Client: The target is a bacterial histidine kinase/HSP90-like ATPase domain-containing protein.

Target sequence: MREQYAHFEATLENLEPIATFISTFFLQDSALSDEKINNFEVSVDEHISNLVEHALKDATDSMLTITCRDDSTKAQVIIADKTAGFDPRNYTVPDLNGKAIYEIPPGGFGNYFICELMDDVEYTHHPFVNNELILTVYKDQT

Starting binder: QLAYLLKKLILIKIILRYLEFKLRNLLEAIEEGGDEDAGQFKFRFRKRKKAYDFYREEYRKVLAEYRRAKRAQ

Predicted complex (target, then binder):
């Protein structure tokens, strides 16, 4: 198993450095497709954007820890923060029958789509202490 | 198998509609933002455009598979 982590301030300016940290890690012999690496980058971008927009108000520590893990069965990105938190799984599931998706504000879909780009999403909520989002993509078995 | 493919089409469509919304908002931010902010919005646009193009092609592939399965029924 390979693992690297780095710390970043939760800012929009750091979204590109964070994405580059992730892509640089997984481009080194992870066997992930470019599409799956980009999905990690987009999902992380969305989550951090949600933290910046919704979770920083009362936080005294806006530092993030981004951890990338890679082994023979899976790839993971872990986002740890000490903000109020933002659970990407805690949203209203849209009614997928008919045209209901056209009637729901697209901002309410962001967390749902983050989860749909991943094979698994885990969230631990300890506001102002340690919130942790774990994004997982499984690999084909050989 | 038709039910599985239809569900997959619906989920990809949701992804595409969300990405269309984000791409439009990022483009507006690029056009309205100052030089300092434009670079970060352009980066975010490029990553979402890459995802959008991928899932649009995936939708086309799954739709073709659905149509073949429906004809075999």
């Amino acid at each position: 198993m390979r693992e690297q982590y780095a710390h970043f301030e939760a800012t929009l300016e750091n979204l590109e450095p964070i994405a580059t940290f992730i892509s640089t890690f997984f481009l080194q012999d992870s066997a992930l497709s470019d599409e799956k690496i980009n999905n990690f980058e987009v999902s992380v971008d969305e989550h951090i954007s949600n933290l910046v927009e919704h979770a920083l108000k009362d936080a005294t520590d806006s530092m993030l820890t981004i951890t990338c893990r890679d082994d023979s069965t899976k790839a993971q990105v872990i986002i740890a923060d000490k903000t109020a938190g933002f659970d990407p799984r805690n949203y209203t599931v849209p009614d997928l029958n008919g045209k209901a998706i056209y009637e729901i504000p697209p901002g309410g879909f962001g967390n749902y789509f983050i989860c749909e780009l991943m094979d698994d999403v885990e969230y631990t909520h300890h506001p102002f202490v340690n919130n942790e989002l774990i994004l997982t993509v499984y690999k084909d078995q050989t | 198998q038709l039910a599985y493919l239809l569900k997959k089409l619906i989920l990809i469509k949701i992804i595409l509609r969300y990405l269309e919304f984000k791409l439009r908002n990022l483009l507006e931010a690029i056009e309205e933002g100052g030089d300092e902010d434009a670079g970060q919005f352009k980066f975010r646009f490029r990553k979402r455009k890459k995802a959008y193009d991928f899932y649009r092609e995936e939708y086309r592939k799954v739709l073709a598979e659905y149509r073949r399965a429906k004809r075999a029924q």

Consultant: All structures and binding outcomes here are computed predictions, not measurements.

Client: The first round changes the binder's arginine 48 to phenylalanine, in its second helix. What happens?

Consultant: The substitution is predicted to boost binding. Arg48 lies against the target's Val42 and forms salt bridges with Asp45 and Glu46. Phe48 gives up those bridges but rests on Val42, Asp45 and Phe113. Elsewhere, the binder's Lys47 and Tyr55 each lose a hydrogen bond. Covering the target's greasy valine and phenylalanine seems to outweigh these polar losses. This becomes the working design.

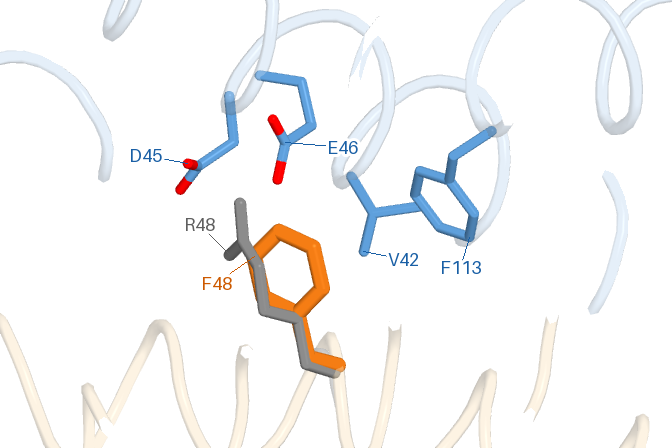
Arginine 48 to phenylalanine beside the target's Val42, Asp45, Glu46 and Phe113, with the old side chain gray, the new one orange and target residues blue. Each close-up shows one of several predicted models, with close polar atoms joined by dashes; the text goes by what most predictions agree on, which may be fewer bonds.

Client: What about phenylalanine 43 to lysine with arginine 44 to lysine, on the same helix?

Consultant: That ranks far lower and is dropped. Phe43 sits on the target's Glu16 and Ala19, while Arg44 touches Leu15, pairs with Asp45 and hydrogen-bonds to Ser49. The variant cannot be placed reliably, so its contacts are unknown. Lysine lacks both the flat ring and arginine's branched hydrogen-bonding tip, and either loss could matter.

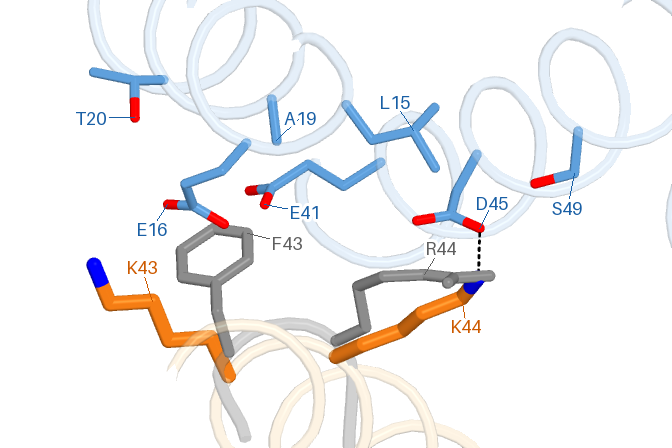
Phenylalanine 43 to lysine and arginine 44 to lysine, near the target's Glu16, Ala19, Asp45 and Ser49.

Client: And glutamine 40 to arginine, slightly earlier in that helix?

Consultant: The ranking holds steady. Gln40 only grazes the target's Leu12, Glu13 and Glu16. Arg40 leans on Glu13 without forming a salt bridge, so the added charge apparently earns little. Gln40 stays.

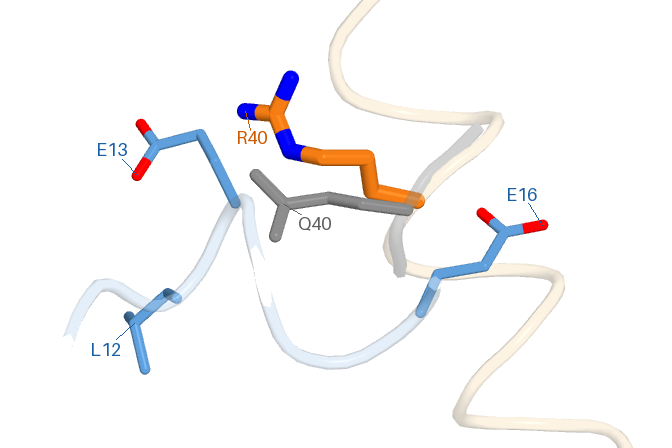
Glutamine 40 to arginine, with the target's Leu12, Glu13 and Glu16.

Client: In the first helix, how does isoleucine 10 to methionine fare?

Consultant: By the model, it is about as likely to bind. Both side chains meet Leu96 in a target loop, which seems content with either nonpolar partner. We keep Ile10.

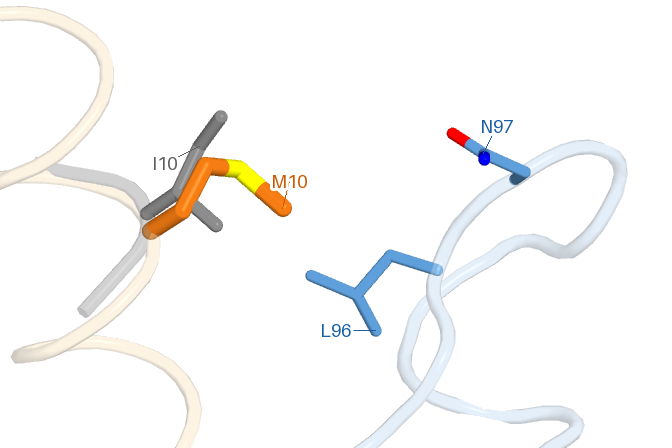
Isoleucine 10 to methionine, next to the target's Leu96 and Asn97.

Client: Further along that helix, what does arginine 17 to leucine do?

Consultant: Predicted binding is essentially unchanged. Arg17 lies along the target's Ile101 and Tyr102, whereas Leu17 just brushes Ile101 and Pro106. The arginine's packing therefore looks dispensable, but leucine offers no advantage and is not adopted.

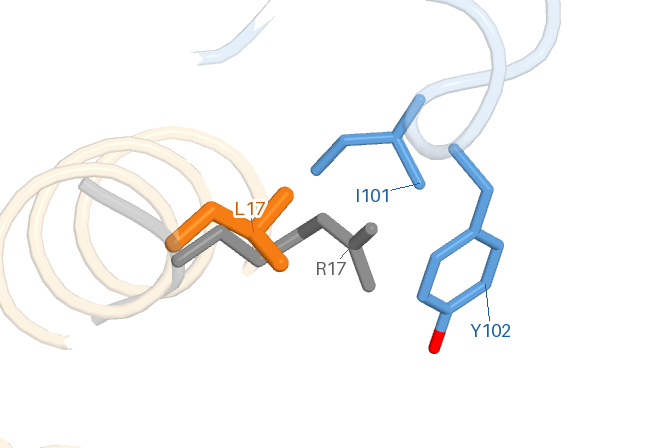
Arginine 17 to leucine, by the target's Ile101 and Tyr102.

Client: The next round pairs leucine 11 to tyrosine with lysine 50 to leucine, one in each helix.

Consultant: It ranks about level with the working design, which stands. Leucine and tyrosine at 11 both skim the target's Tyr112, and lysine and leucine at 50 both rest against its Asn38. Neither substitution finds a new partner.

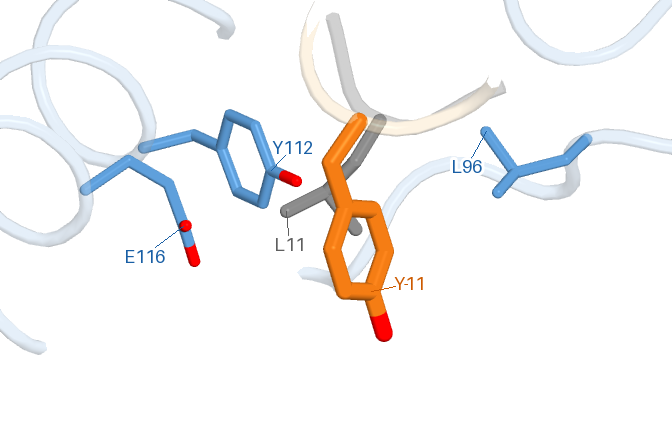
Leucine 11 to tyrosine, near the target's Leu96, Tyr112 and Glu116.

Client: How about arginine 17 to glycine together with tyrosine 55 to glutamine?

Consultant: This version is more likely to bind, by the model, and becomes the working design. Gly17 leaves the target's Tyr102 and hardly reaches Ile101. In the second helix, Gln55 trades tyrosine's packing on the target's Leu117 for glancing contact with Leu117 and Glu35. Meanwhile, the binder's Ile14, Ala51 and Phe54 gain contact with the target's Leu96, Val42 and Asp34, respectively. Shedding bulk may let the helices settle better, though neither substitution can be credited alone.

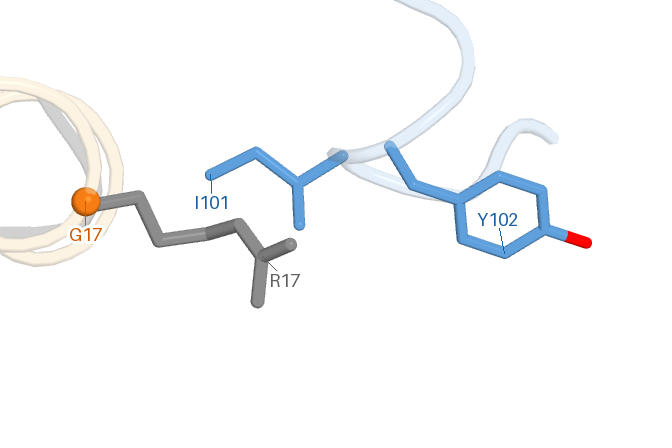
Arginine 17 to glycine, alongside the target's Ile101 and Tyr102.

Client: What comes of glutamate 28 to arginine, in the first helix?

Consultant: No real shift in rank. Neither residue makes lasting contact with the target, so the reversed charge has no evident partner. The binder's Ile14 slips off the target's Leu96 without apparent cost. Glu28 remains.

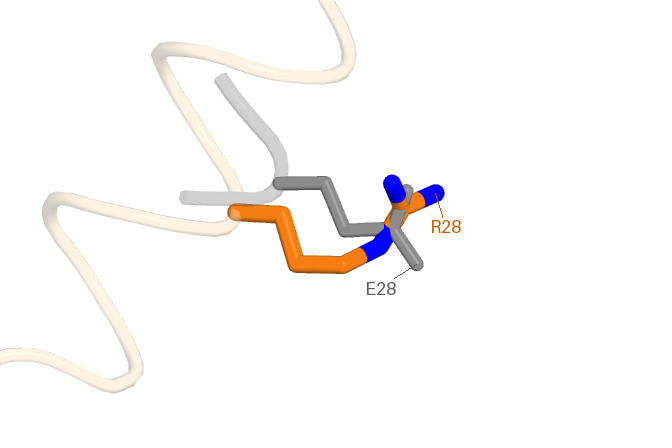
Glutamate 28 to arginine, with no target residue close enough to draw.

Client: Suppose we combine tyrosine 18 to histidine with glutamine 40 to arginine.

Consultant: The pair is predicted neither to boost nor to diminish binding. Tyr18, in the first helix, hydrogen-bonds to the target's Glu46 and nestles against Phe109, Gly110 and Phe113. The smaller His18 keeps the phenylalanine contacts but loses that bond, while Arg40 again meets the target's Glu13. The hydrogen bond appears optional. Neither substitution is kept.

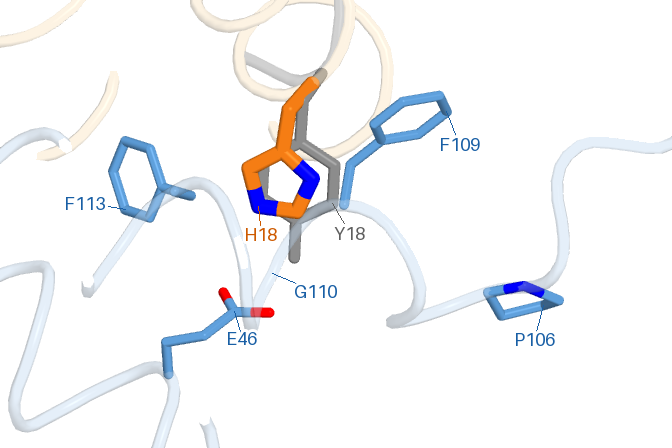
Tyrosine 18 to histidine, among the target's Glu46, Phe109, Gly110 and Phe113.

Client: And leucine 11 to methionine with tyrosine 18 to glutamate?

Consultant: Those rank much the same, and are left aside. Met11 keeps leucine's contact with the target's Tyr112 and adds Val93. Glu18 leaves the target's Glu46 and Phe113, instead touching Gly107 and Phe109 and hydrogen-bonding to the backbone of Gly108 and Phe109. Backbone NH groups suit a carboxylate, so these bonds may offset the missing ring, as may the methionine's extra reach.

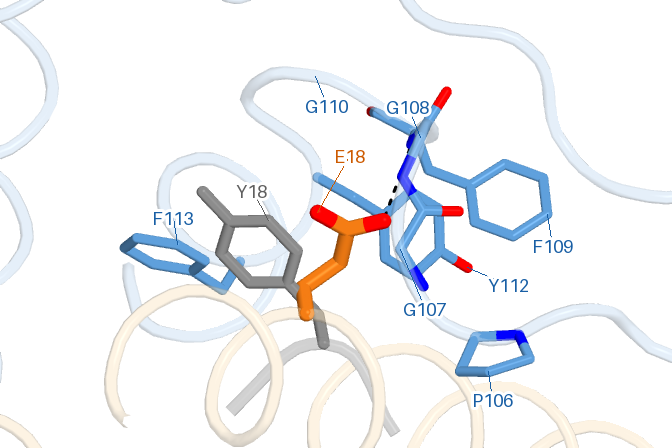
Tyrosine 18 to glutamate, beside the target's Gly107, Gly108, Phe109 and Phe113.

Client: Back in the second helix, what of phenylalanine 43 to glutamate plus alanine 51 to isoleucine?

Consultant: They are predicted to diminish binding sharply, so both are discarded. Glu43 loses the ring's hold on the target's Glu16 and Ala19, perhaps repelled by Glu16. Ile51 extends alanine's contact with the target's Val42 to Phe113 and Leu117, but the binder's Ile14, Lys50 and Phe54 each lose some packing. The bulkier isoleucine might wedge the surfaces apart; this round cannot separate the two effects.

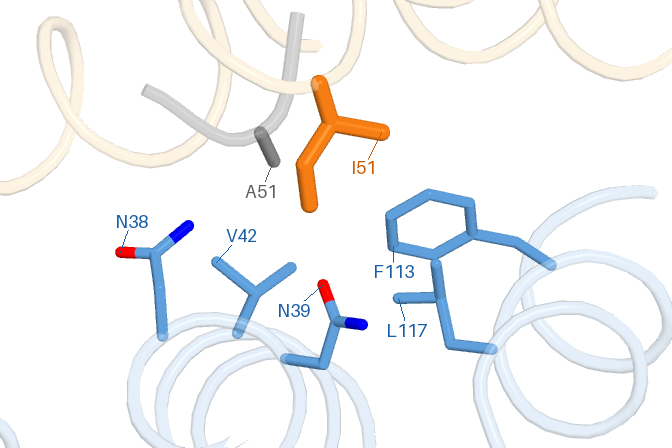
Alanine 51 to isoleucine, with the target's Val42, Phe113 and Leu117.

Client: Now take isoleucine 10 to methionine with lysine 50 to arginine.

Consultant: The model finds it neither more nor less likely to bind. Met10 covers the target's Leu96 as isoleucine does. Lys50 by now forms a salt bridge with the target's Asp34 and touches Asn38, while Arg50 only grazes them. That bridge seems to contribute little. The working design is unchanged.

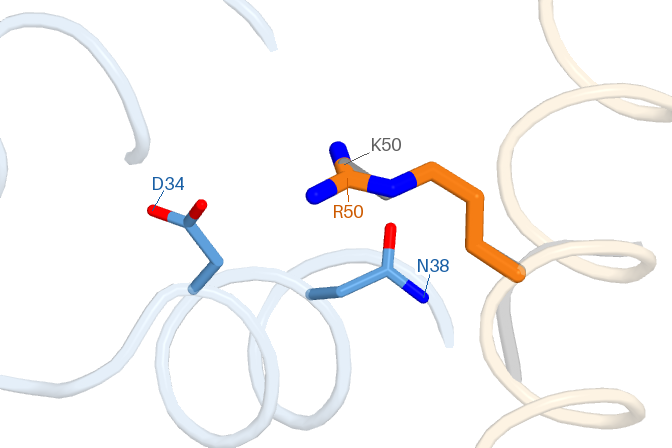
Lysine 50 to arginine, near the target's Asp34 and Asn38.

Client: What follows from phenylalanine 21 to tyrosine and phenylalanine 43 to methionine?

Consultant: A lower rank, so both phenylalanines stay. In the first helix, Tyr21 sits on the target's Pro106 just as Phe21 does. Met43 retains the target's Glu16 but lets go of Ala19, and the binder's Lys47 picks up contacts with both. Losing the ring at 43 is the likelier cause, since the lysine and glutamate variants also rank lower, though each carries another substitution.

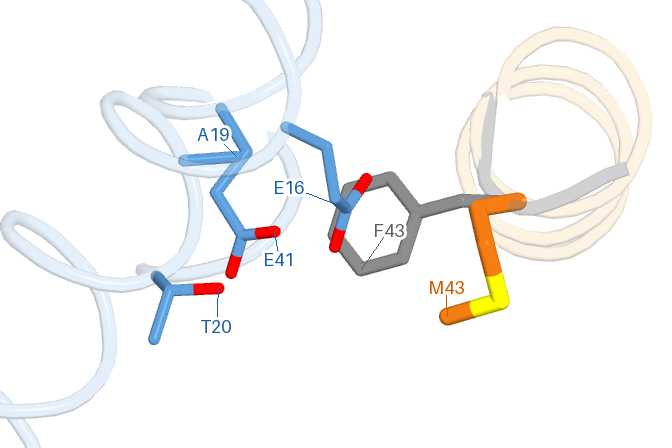
Phenylalanine 43 to methionine, by the target's Glu16, Ala19, Thr20 and Glu41.

Client: Does tyrosine 59 to phenylalanine, later in the second helix, make a difference?

Consultant: Hardly any to predicted binding. Neither ring settles against the target, so removing the hydroxyl breaks no bond to it. Tyr59 is retained.

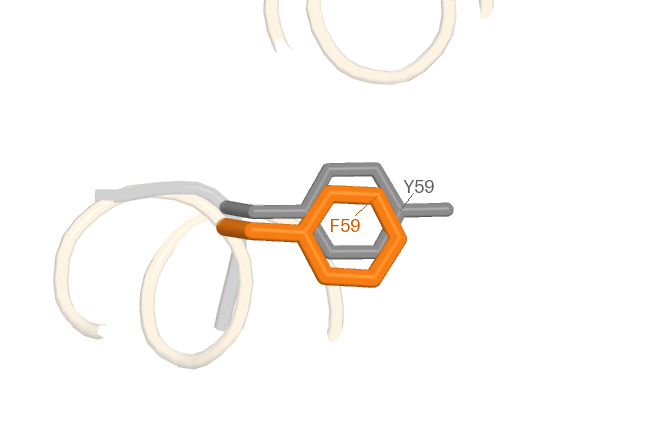
Tyrosine 59 to phenylalanine, with no target residue within drawing range.

Client: Consider lysine 47 to glutamate together with phenylalanine 48 to leucine.

Consultant: That design is much less likely to bind, by the model, and is set aside. Lys47 forms a salt bridge with the target's Glu41 and a backbone hydrogen bond with Asn38, and Phe48 covers Val42, Asp45 and Phe113. No dependable arrangement emerges for the variant. Glutamate would plausibly repel Glu41, and leucine would cover less surface, but their separate shares are unknown.

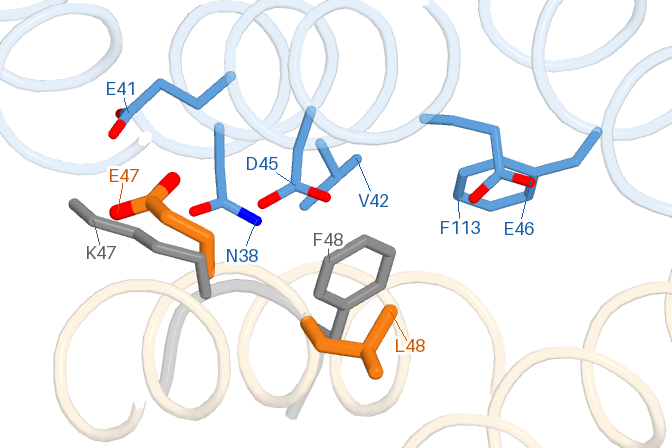
Lysine 47 to glutamate and phenylalanine 48 to leucine, overlaid on the earlier design's pose near the target's Asn38, Glu41, Val42 and Phe113.

Client: What does glycine 17 to glutamine bring?

Consultant: A similar rank. Gln17 lies against the target's Ile101, which glycine scarcely reaches, with no evident benefit. This suggests that the earlier gain does not require glycine specifically. Still, Gly17 stays.

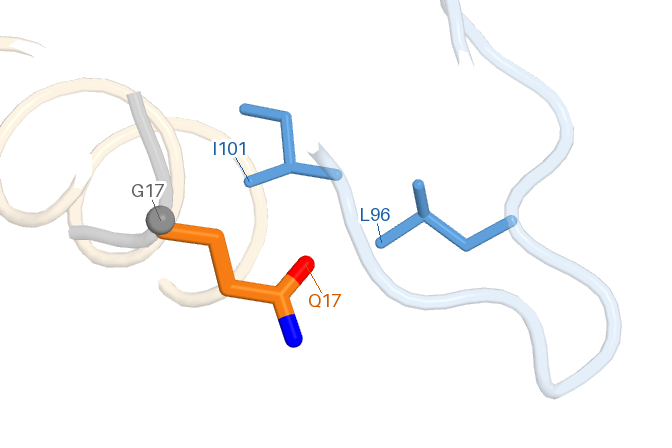
Glycine 17 to glutamine, next to the target's Leu96 and Ile101.

Client: And isoleucine 14 to phenylalanine with phenylalanine 54 to histidine?

Consultant: Together they are predicted to diminish binding, and are not kept. Ile14, in the first helix, fits among the target's Pro94, Leu96, Phe109 and Tyr112. Phe14 exchanges Leu96 and Tyr112 for Ile101 and Ile104. In the second helix, His54 keeps phenylalanine's contact with the target's Glu35 and adds a hydrogen bond to it, but leaves Asp34. The larger residue at 14 may fit poorly, although either substitution could be responsible.

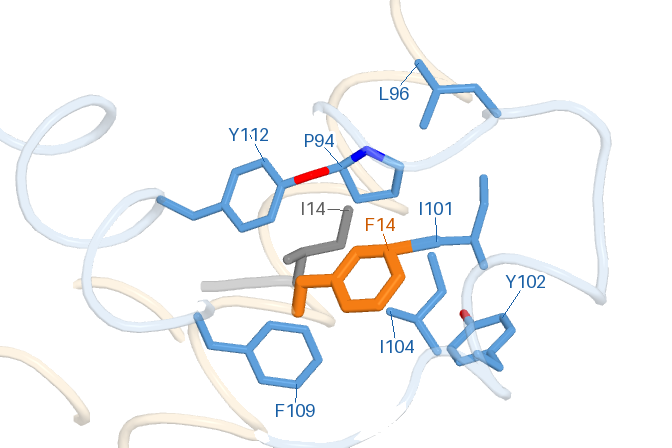
Isoleucine 14 to phenylalanine, amid the target's Pro94, Leu96, Ile101, Ile104, Phe109 and Tyr112.

Client: Which design comes out best overall?

Consultant: The one carrying arginine 48 to phenylalanine, arginine 17 to glycine and tyrosine 55 to glutamine. It ranks higher than the start, and its interface is confidently predicted.

Final binder: QLAYLLKKLILIKIILGYLEFKLRNLLEAIEEGGDEDAGQFKFRFRKFKKAYDFQREEYRKVLAEYRRAKRAQ

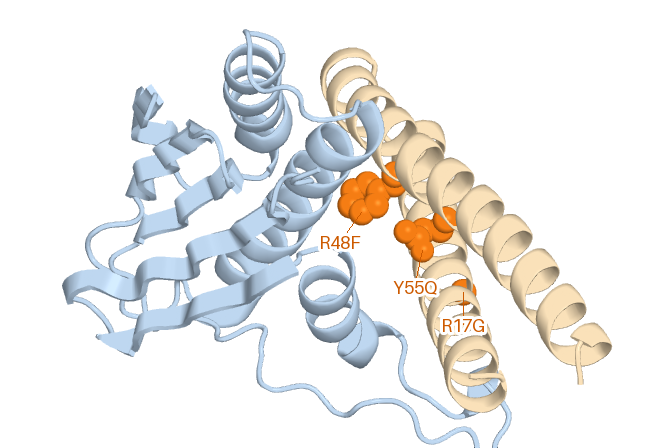
The whole final complex, with the target pale blue, the binder pale orange and side chains that differ from the start as orange spheres.

Client: So what does this target want from a binder?

Consultant: The predictions favor nonpolar packing flanked by positive charges that meet its acidic surface. The clearest evidence is for the binder's Phe48, over the target's Val42 and Phe113. Paired substitutions also support, less directly, an aromatic ring at 43 against the target's Ala19, with Arg44 and Lys47 meeting its Asp45 and Glu41. They likewise favor keeping Ala51 small, Phe54 beside the target's Glu35, and a branched aliphatic residue at 14, against its Phe109 and Tyr112.

Less bulk at binder positions 17 and 55 is favored as a combination. Positions 10, 11, 18, 40 and 50 accept the alternatives tried, and 28 and 59 lie outside the interface. The predictions argue against replacing the ring at 43, putting acidic residues at 43 or 47, or enlarging 14 or 51, though all of these are seen only in pairs. Added contacts or salt bridges are no guarantee of better predicted binding.